Client: The target is the PH domain of rat Rho guanine nucleotide exchange factor 9.

Target sequence: ELIYTGEMAWIYQPYGRNQQRVFFLFDHQMVLCKKDLIRRDILYYKGRIDMDKYEVIDIEDGRDDDFNVSMKNAFKLHNKETEEVHLFFAKKLEEKIRWLRAFREERK

Starting nanobody: QVQLQESGGGLVQAGGSLRLSCAASGNIDDFYALGWYRQAPGKERELVASIVLFVITNYADSVKGRFTISRDNAKNTVYLQMNSLKPEDTAVYYCAAGNFILRSSRTPRASFMAYWGQGTQVTVSS

The two are predicted to dock like this:
Amino acid sequence: ELIYTGEMAWIYQPYGRNQQRVFFLFDHQMVLCKKDLIRRDILYYKGRIDMDKYEVIDIEDGRDDDFNVSMKNAFKLHNKETEEVHLFFAKKLEEKIRWLRAFREERK
Amino acid sequence: QVQLQESGGGLVQAGGSLRLSCAASGNIDDFYALGWYRQAPGKERELVASIVLFVITNYADSVKGRFTISRDNAKNTVYLQMNSLKPEDTAVYYCAAGNFILRSSRTPRASFMAYWGQGTQVTVSS
């Protein structure tokens, strides 16, 4: 039911700031939470992504023109109908690979 | 401003079933920790069942396999299906909603719940 969870840096669409979030990947959805400023084990719900509406796109390290930022260990979710984009940065290449594997599992 | 209202309680024979409903005045999608608590006379309020992050359920050991928590976002409602009821399930049942969890524990603490219903009495006769 829970496929994978971890922390990543996240930018939503061209207006978003780089934010740290804890992500929980389930079948059909991914949930985003924010850690409390002081009690880092407390999580606040900040939204969900309907995984059935998004495609997973691996990103080579370098500059992404859509977000105008440098990419390292990055991937994005792209909504095919609305063109909404969620951009993610993992801390390590190994963790990016684990996320991509988890998304393939969610796709079945 | 968010109000929770329980319904569906009552008197039932041991072995019977009840379904409790908790209607919310606000959108329950804003609350990712939802739970049912109960308090029997002379006892402390205890967690019965919770649903966290929309999909993670937890149950008190005493109700596992008999009770099921669920949510219906379209109806803005959370449910507790109670089967194989026993006299020891007699209590006031409270619906509660919260806006955070502990990462290390997916069972919401009562002290972290921001909103509570008024309670509904469930009485199970032998």

Consultant: Every structure and outcome here is a computed prediction of the interface, untested by experiment.

Client: The first step is V55A in the binder's CDR2, numbering sequentially along each chain. What happens?

Consultant: The starting nanobody has no reliable pose, so V55's contacts are unknown. Predicted binding is essentially unchanged, and the parent sequence, meaning the best so far, keeps valine. The variant does get a pose, with A55 against target F26.

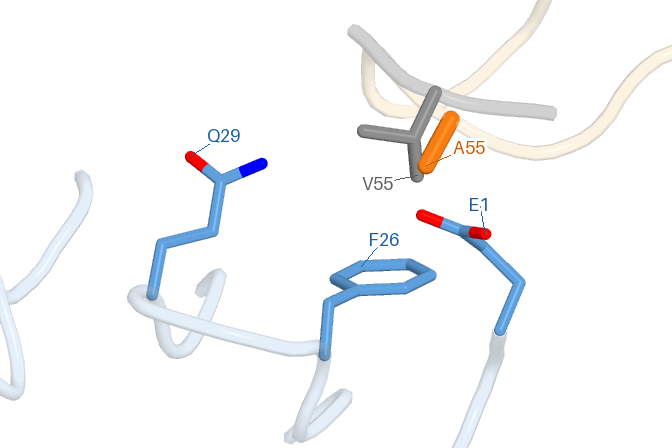
V55A beside target F26 and Q29, with the old side chain gray, the new one orange and target residues blue. Only one of the repeated predictions is pictured each time, with dashes for its possible hydrogen bonds; the discussion ignores those that don't recur across predictions.

Client: What about F54D, also in CDR2?

Consultant: F54 has no assignable partners either. This variant is a poorer predicted binder and is set aside. Its placement stays uncertain, so contacts cannot explain the loss.

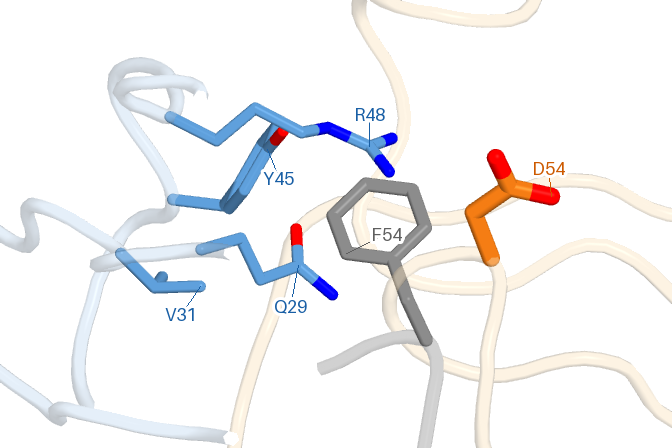
F54D with target V31, Y45 and R48.

Client: And I101V, in CDR3?

Consultant: Trimming a methyl group from this still unplaced isoleucine is predicted to weaken binding, so I101 stays. No dependable pose emerges to show why.

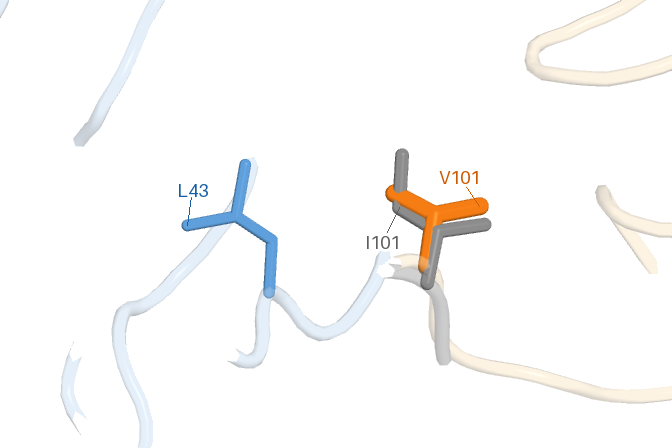
I101V with target L43.

Client: How does Y32T/R106M fare, spanning CDR1 and CDR3?

Consultant: Neither original residue has known contacts. Predicted binding is weaker, and both mutations are dropped. The complex remains unresolved, and their effects cannot be separated.

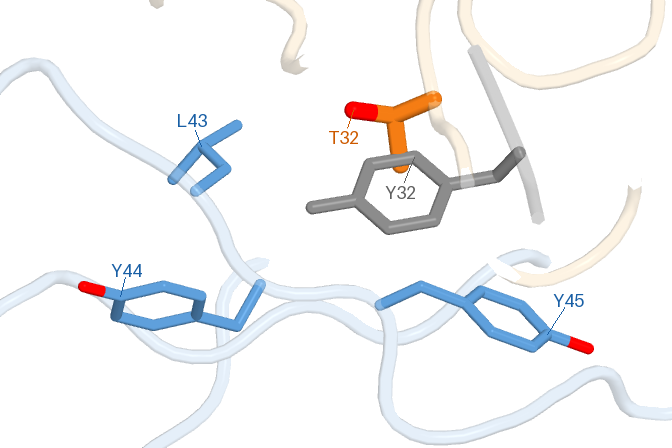
Y32T with target L43, Y44 and Y45.

Client: What does F54Y/R106G do?

Consultant: It adds a hydroxyl to one unplaced side chain and removes the other entirely. The variant is expected to be a weaker binder and is not kept. Again there is no trustworthy geometry to interpret.

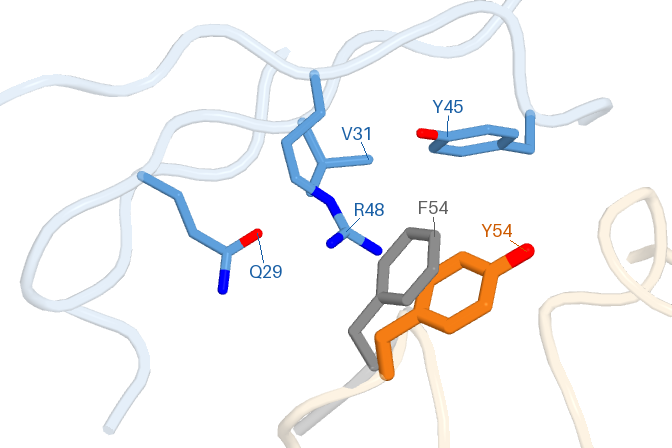
F54Y with target V31, Y45 and R48.

Client: And N99F, in CDR3?

Consultant: A small amide with unknown partners becomes an aromatic ring. That is predicted to diminish binding, so N99 remains. Without a settled pose, the cause is open.

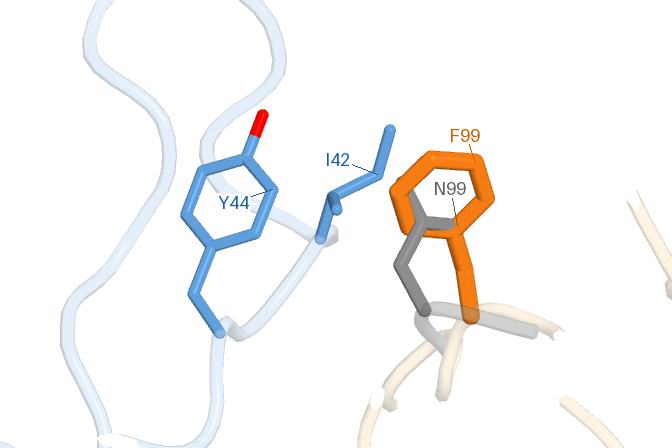
N99F with target I42 and Y44, the old binder overlaid on the new pose.

Client: The next step is R103Y/R106L, both in CDR3.

Consultant: Neither arginine has defined contacts. The variant is a far better predicted binder and becomes the parent sequence. It adopts a clear pose, with Y103 nestled among target V22, F24, K35, D41 and L43 and hydrogen bonding through its backbone to D41. Binder L106 rests on target F24. This largely hydrophobic patch, with a lysine alongside, probably suits uncharged side chains better than arginines, though neither mutation can be credited alone.

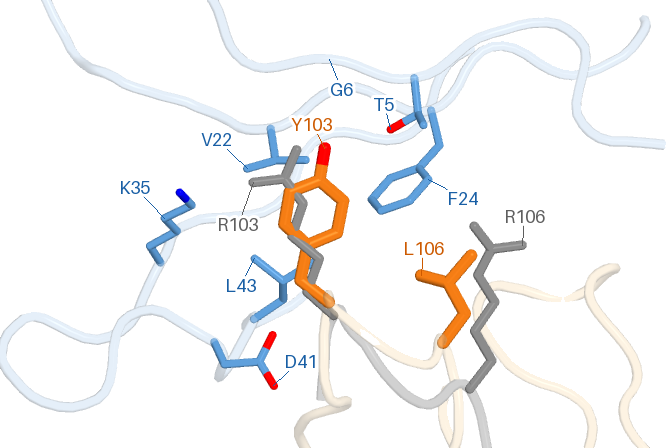
R103Y/R106L with target V22, F24, K35, D41 and L43.

Client: What about D29W/L106Q?

Consultant: In the parent sequence, CDR1's D29 forms a salt bridge with target R48, and L106 touches target F24. Predicted binding is much weaker, so the pair is discarded. The pose is no longer reliable. Losing the charge pair, putting an amide against F24 or adding tryptophan's bulk could each contribute.

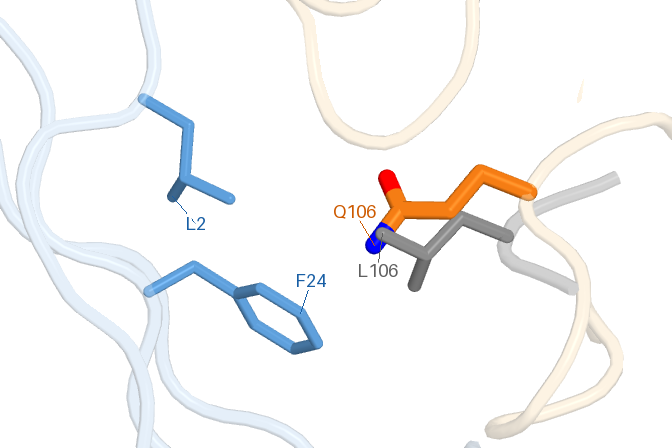
L106Q with target L2 and F24.

Client: And L53I, in CDR2?

Consultant: L53 sits against target F24, V31 and C33. The mutation is predicted to weaken binding, and leucine stays. I53 keeps target F24 and V31 but trades C33 for F26. Contacts elsewhere come and go, with losses including hydrogen bonds from binder Y32 to target Y45 and from binder Y103 to the target's D41 side chain. Branching nearer the backbone may shift how the loops sit.

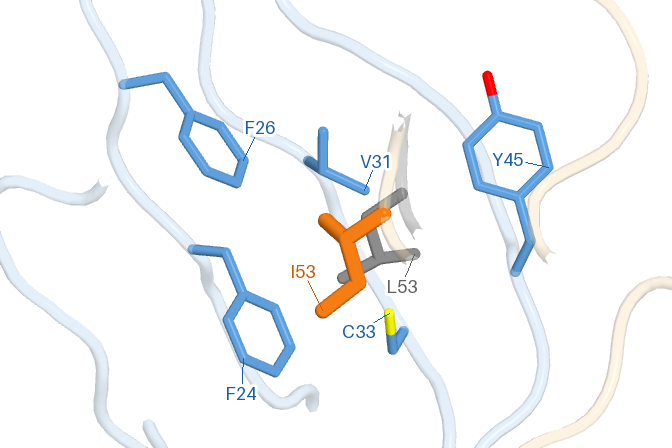
L53I with target F24, F26, V31 and C33.

Client: How does I28K/Y32L do, in CDR1?

Consultant: I28 makes no consistent target contact, while Y32 lies against target Y45 and hydrogen bonds to its backbone. The pair is predicted to boost binding and is carried forward. K28 also lacks a stable partner. L32 gives up the hydrogen bond but touches target C33 as well as Y45. Among other shifts, binder N99 gains a backbone hydrogen bond with target Y45, and binder F54 reaches target V31. Leucine may let these neighbors settle closer, but no variant separates its effect from K28's.

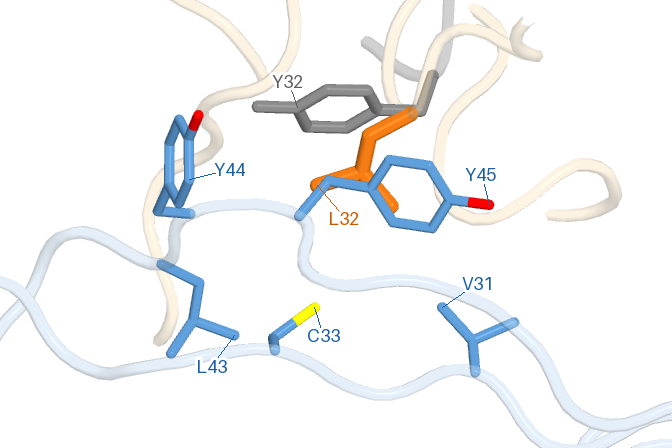
Y32L with target V31, C33 and Y45.

Client: What happens with F100T, in CDR3?

Consultant: F100 leans on target I42 and Y44. Predicted binding is stronger with threonine, which joins the parent sequence. T100 touches only target Y44, so contacts alone do not explain the gain. Threonine favors extended backbones, which might help between binder residues 99 and 101, both paired with a target strand.

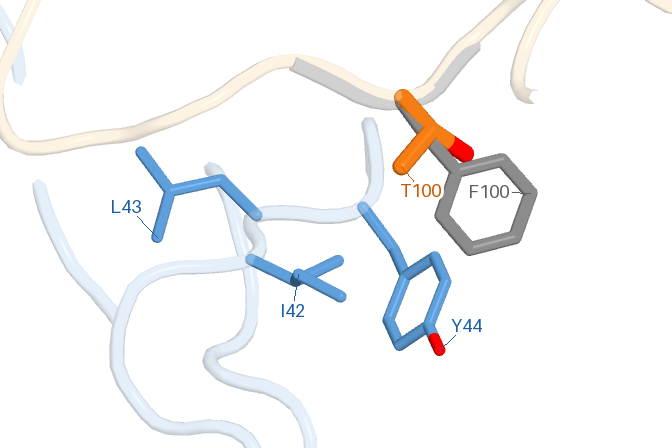
F100T with target I42, L43 and Y44.

Client: And I101D next door?

Consultant: I101 meets target L43 through both side-chain packing and a backbone hydrogen bond. The variant is a far poorer predicted binder and is rejected. It has no dependable pose, plausibly because burying a charge against leucine is costly.

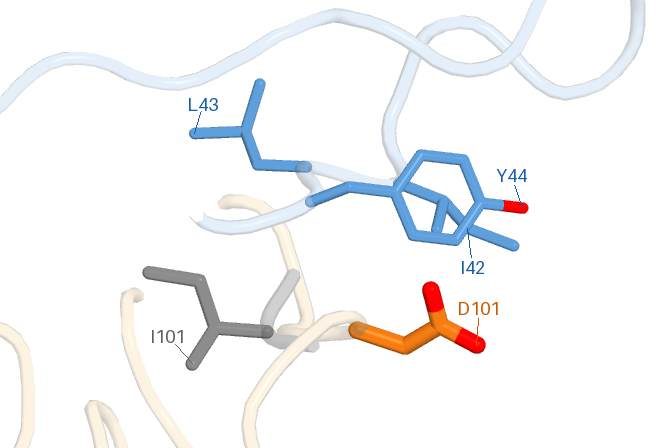
I101D with target I42, L43 and Y44, the variant overlaid on the parent's pose.

Client: What does N99L do?

Consultant: N99 lies against target Y45, and their backbones share a hydrogen bond. Leucine is predicted to diminish binding, so asparagine is retained. L99 only grazes target L43, Y44 and Y45, and the hydrogen bond disappears. Binder T100 picks up target I42 and L43, apparently too little to offset the looser strand pairing.

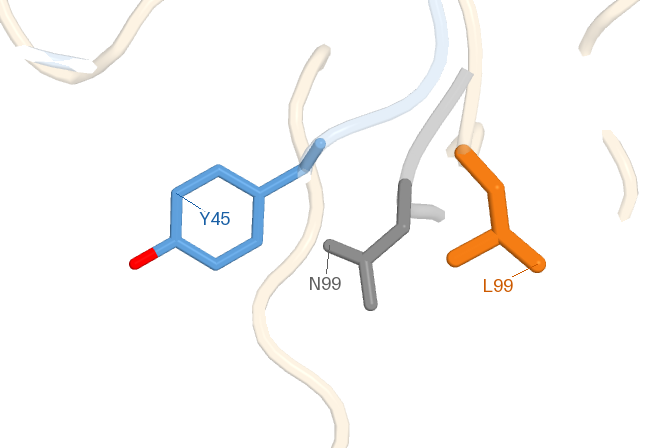
N99L with target Y45.

Client: How about I101S/S104L?

Consultant: I101 engages target L43, and S104 hydrogen bonds to target D41 through both backbone and side chain. This is expected to be a much weaker binder, and neither mutation is kept. Its placement becomes uncertain. A polar group replaces a hydrophobic contact while a hydrophobic group replaces a polar one, and either mismatch could be responsible.

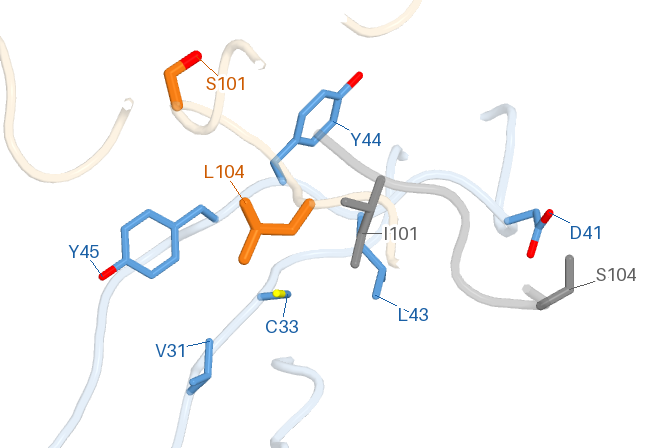
I101S/S104L with target D41 and L43, the variant overlaid on the parent's pose.

Client: And F54D/T100I?

Consultant: F54 now contacts target V31, Y45 and R48, and T100 touches target Y44. Predicted binding is weaker, leaving the parent sequence as it is. I100 still meets target Y44, but D54 merely brushes target Q29 and forms no salt bridge with R48. Binder I56 also loses target F26. Removing the ring is the likelier cause, since F54D alone is also unfavorable in the starting sequence, though I100 may contribute.

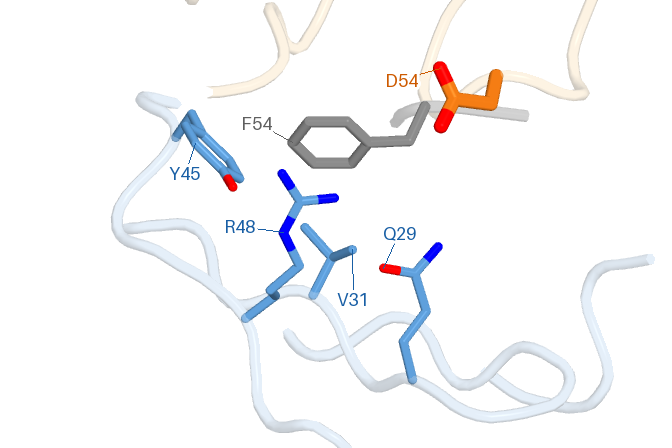
F54D with target Q29, V31, Y45 and R48.

Client: What about Y103L?

Consultant: Y103 spans target V22, F24, K35, D41 and L43. Predicted binding is about the same, and tyrosine stays. L103 touches only target D41 and L43 but preserves the backbone hydrogen bonds to D41. Those shared contacts may matter more than the ring's wider reach.

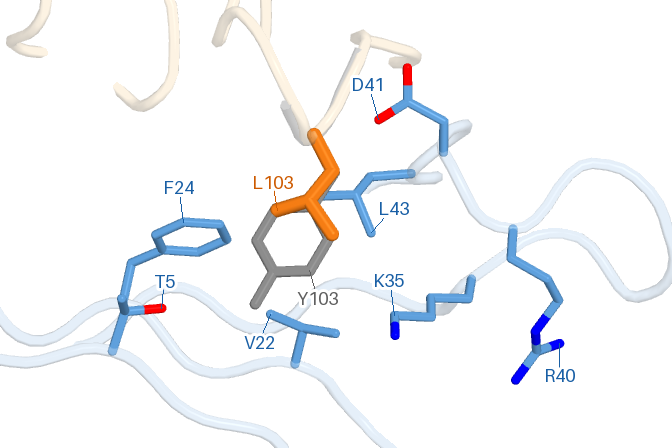
Y103L with target V22, F24, K35, D41 and L43.

Client: And I101L?

Consultant: I101 has its side chain on target L43 and its backbone bonded to the same residue. The leucine variant is a poorer predicted binder and is not adopted. It keeps the hydrogen bond but loses the packing. As valine also falls short in the starting sequence, the site seems to favor isoleucine's combination of size and branching.

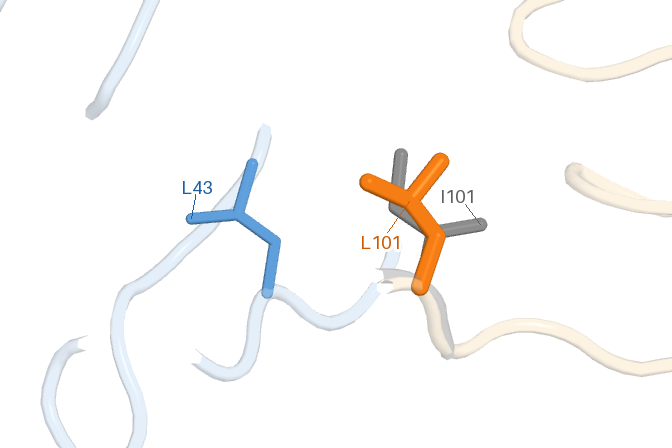
I101L with target L43.

Client: Which design comes out best overall?

Consultant: The one carrying I28K/Y32L/F100T/R103Y/R106L. It is a far better predicted binder than the start, with a confidently modelled interface.

Its sequence: QVQLQESGGGLVQAGGSLRLSCAASGNKDDFLALGWYRQAPGKERELVASIVLFVITNYADSVKGRFTISRDNAKNTVYLQMNSLKPEDTAVYYCAAGNTILYSSLTPRASFMAYWGQGTQVTVSS

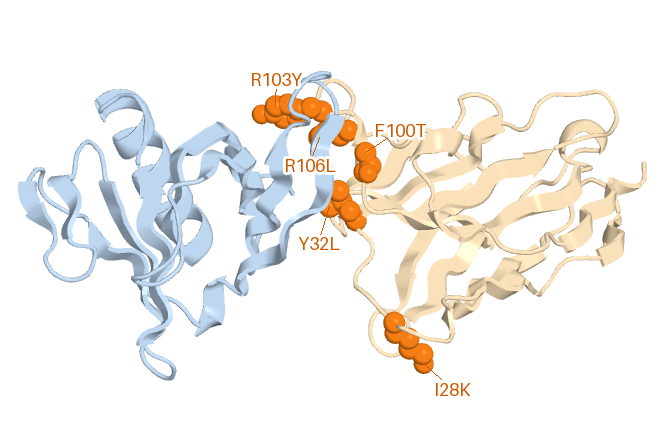
The whole final complex, with the target pale blue, the binder pale orange and side chains that differ from the start as orange spheres.

Client: So what does this target want from a binder?

Consultant: The predictions favor a CDR3 that pairs backbone to backbone with the target, joining binder 99, 101 and 103 to target Y45, L43 and D41. They prefer asparagine at 99, threonine at 100 and isoleucine at 101, and accept tyrosine or leucine at 103.

They also favor hydrophobic cover for the target's strand surface at F24, F26, V31, C33 and Y45, supplied by binder L32, L53, F54, V55, I56 and L106. Polar contacts complete the modelled site, with binder D30 meeting target R48 and Y45, and binder S104 meeting target D41, although neither is varied alone.

On the binder, the predictions argue against aspartate at 54 or 101, bulky hydrophobic residues at 99, and arginines at 103 and 106 together. Shape counts too: exchanging leucine and isoleucine at either 53 or 101 is predicted to weaken binding.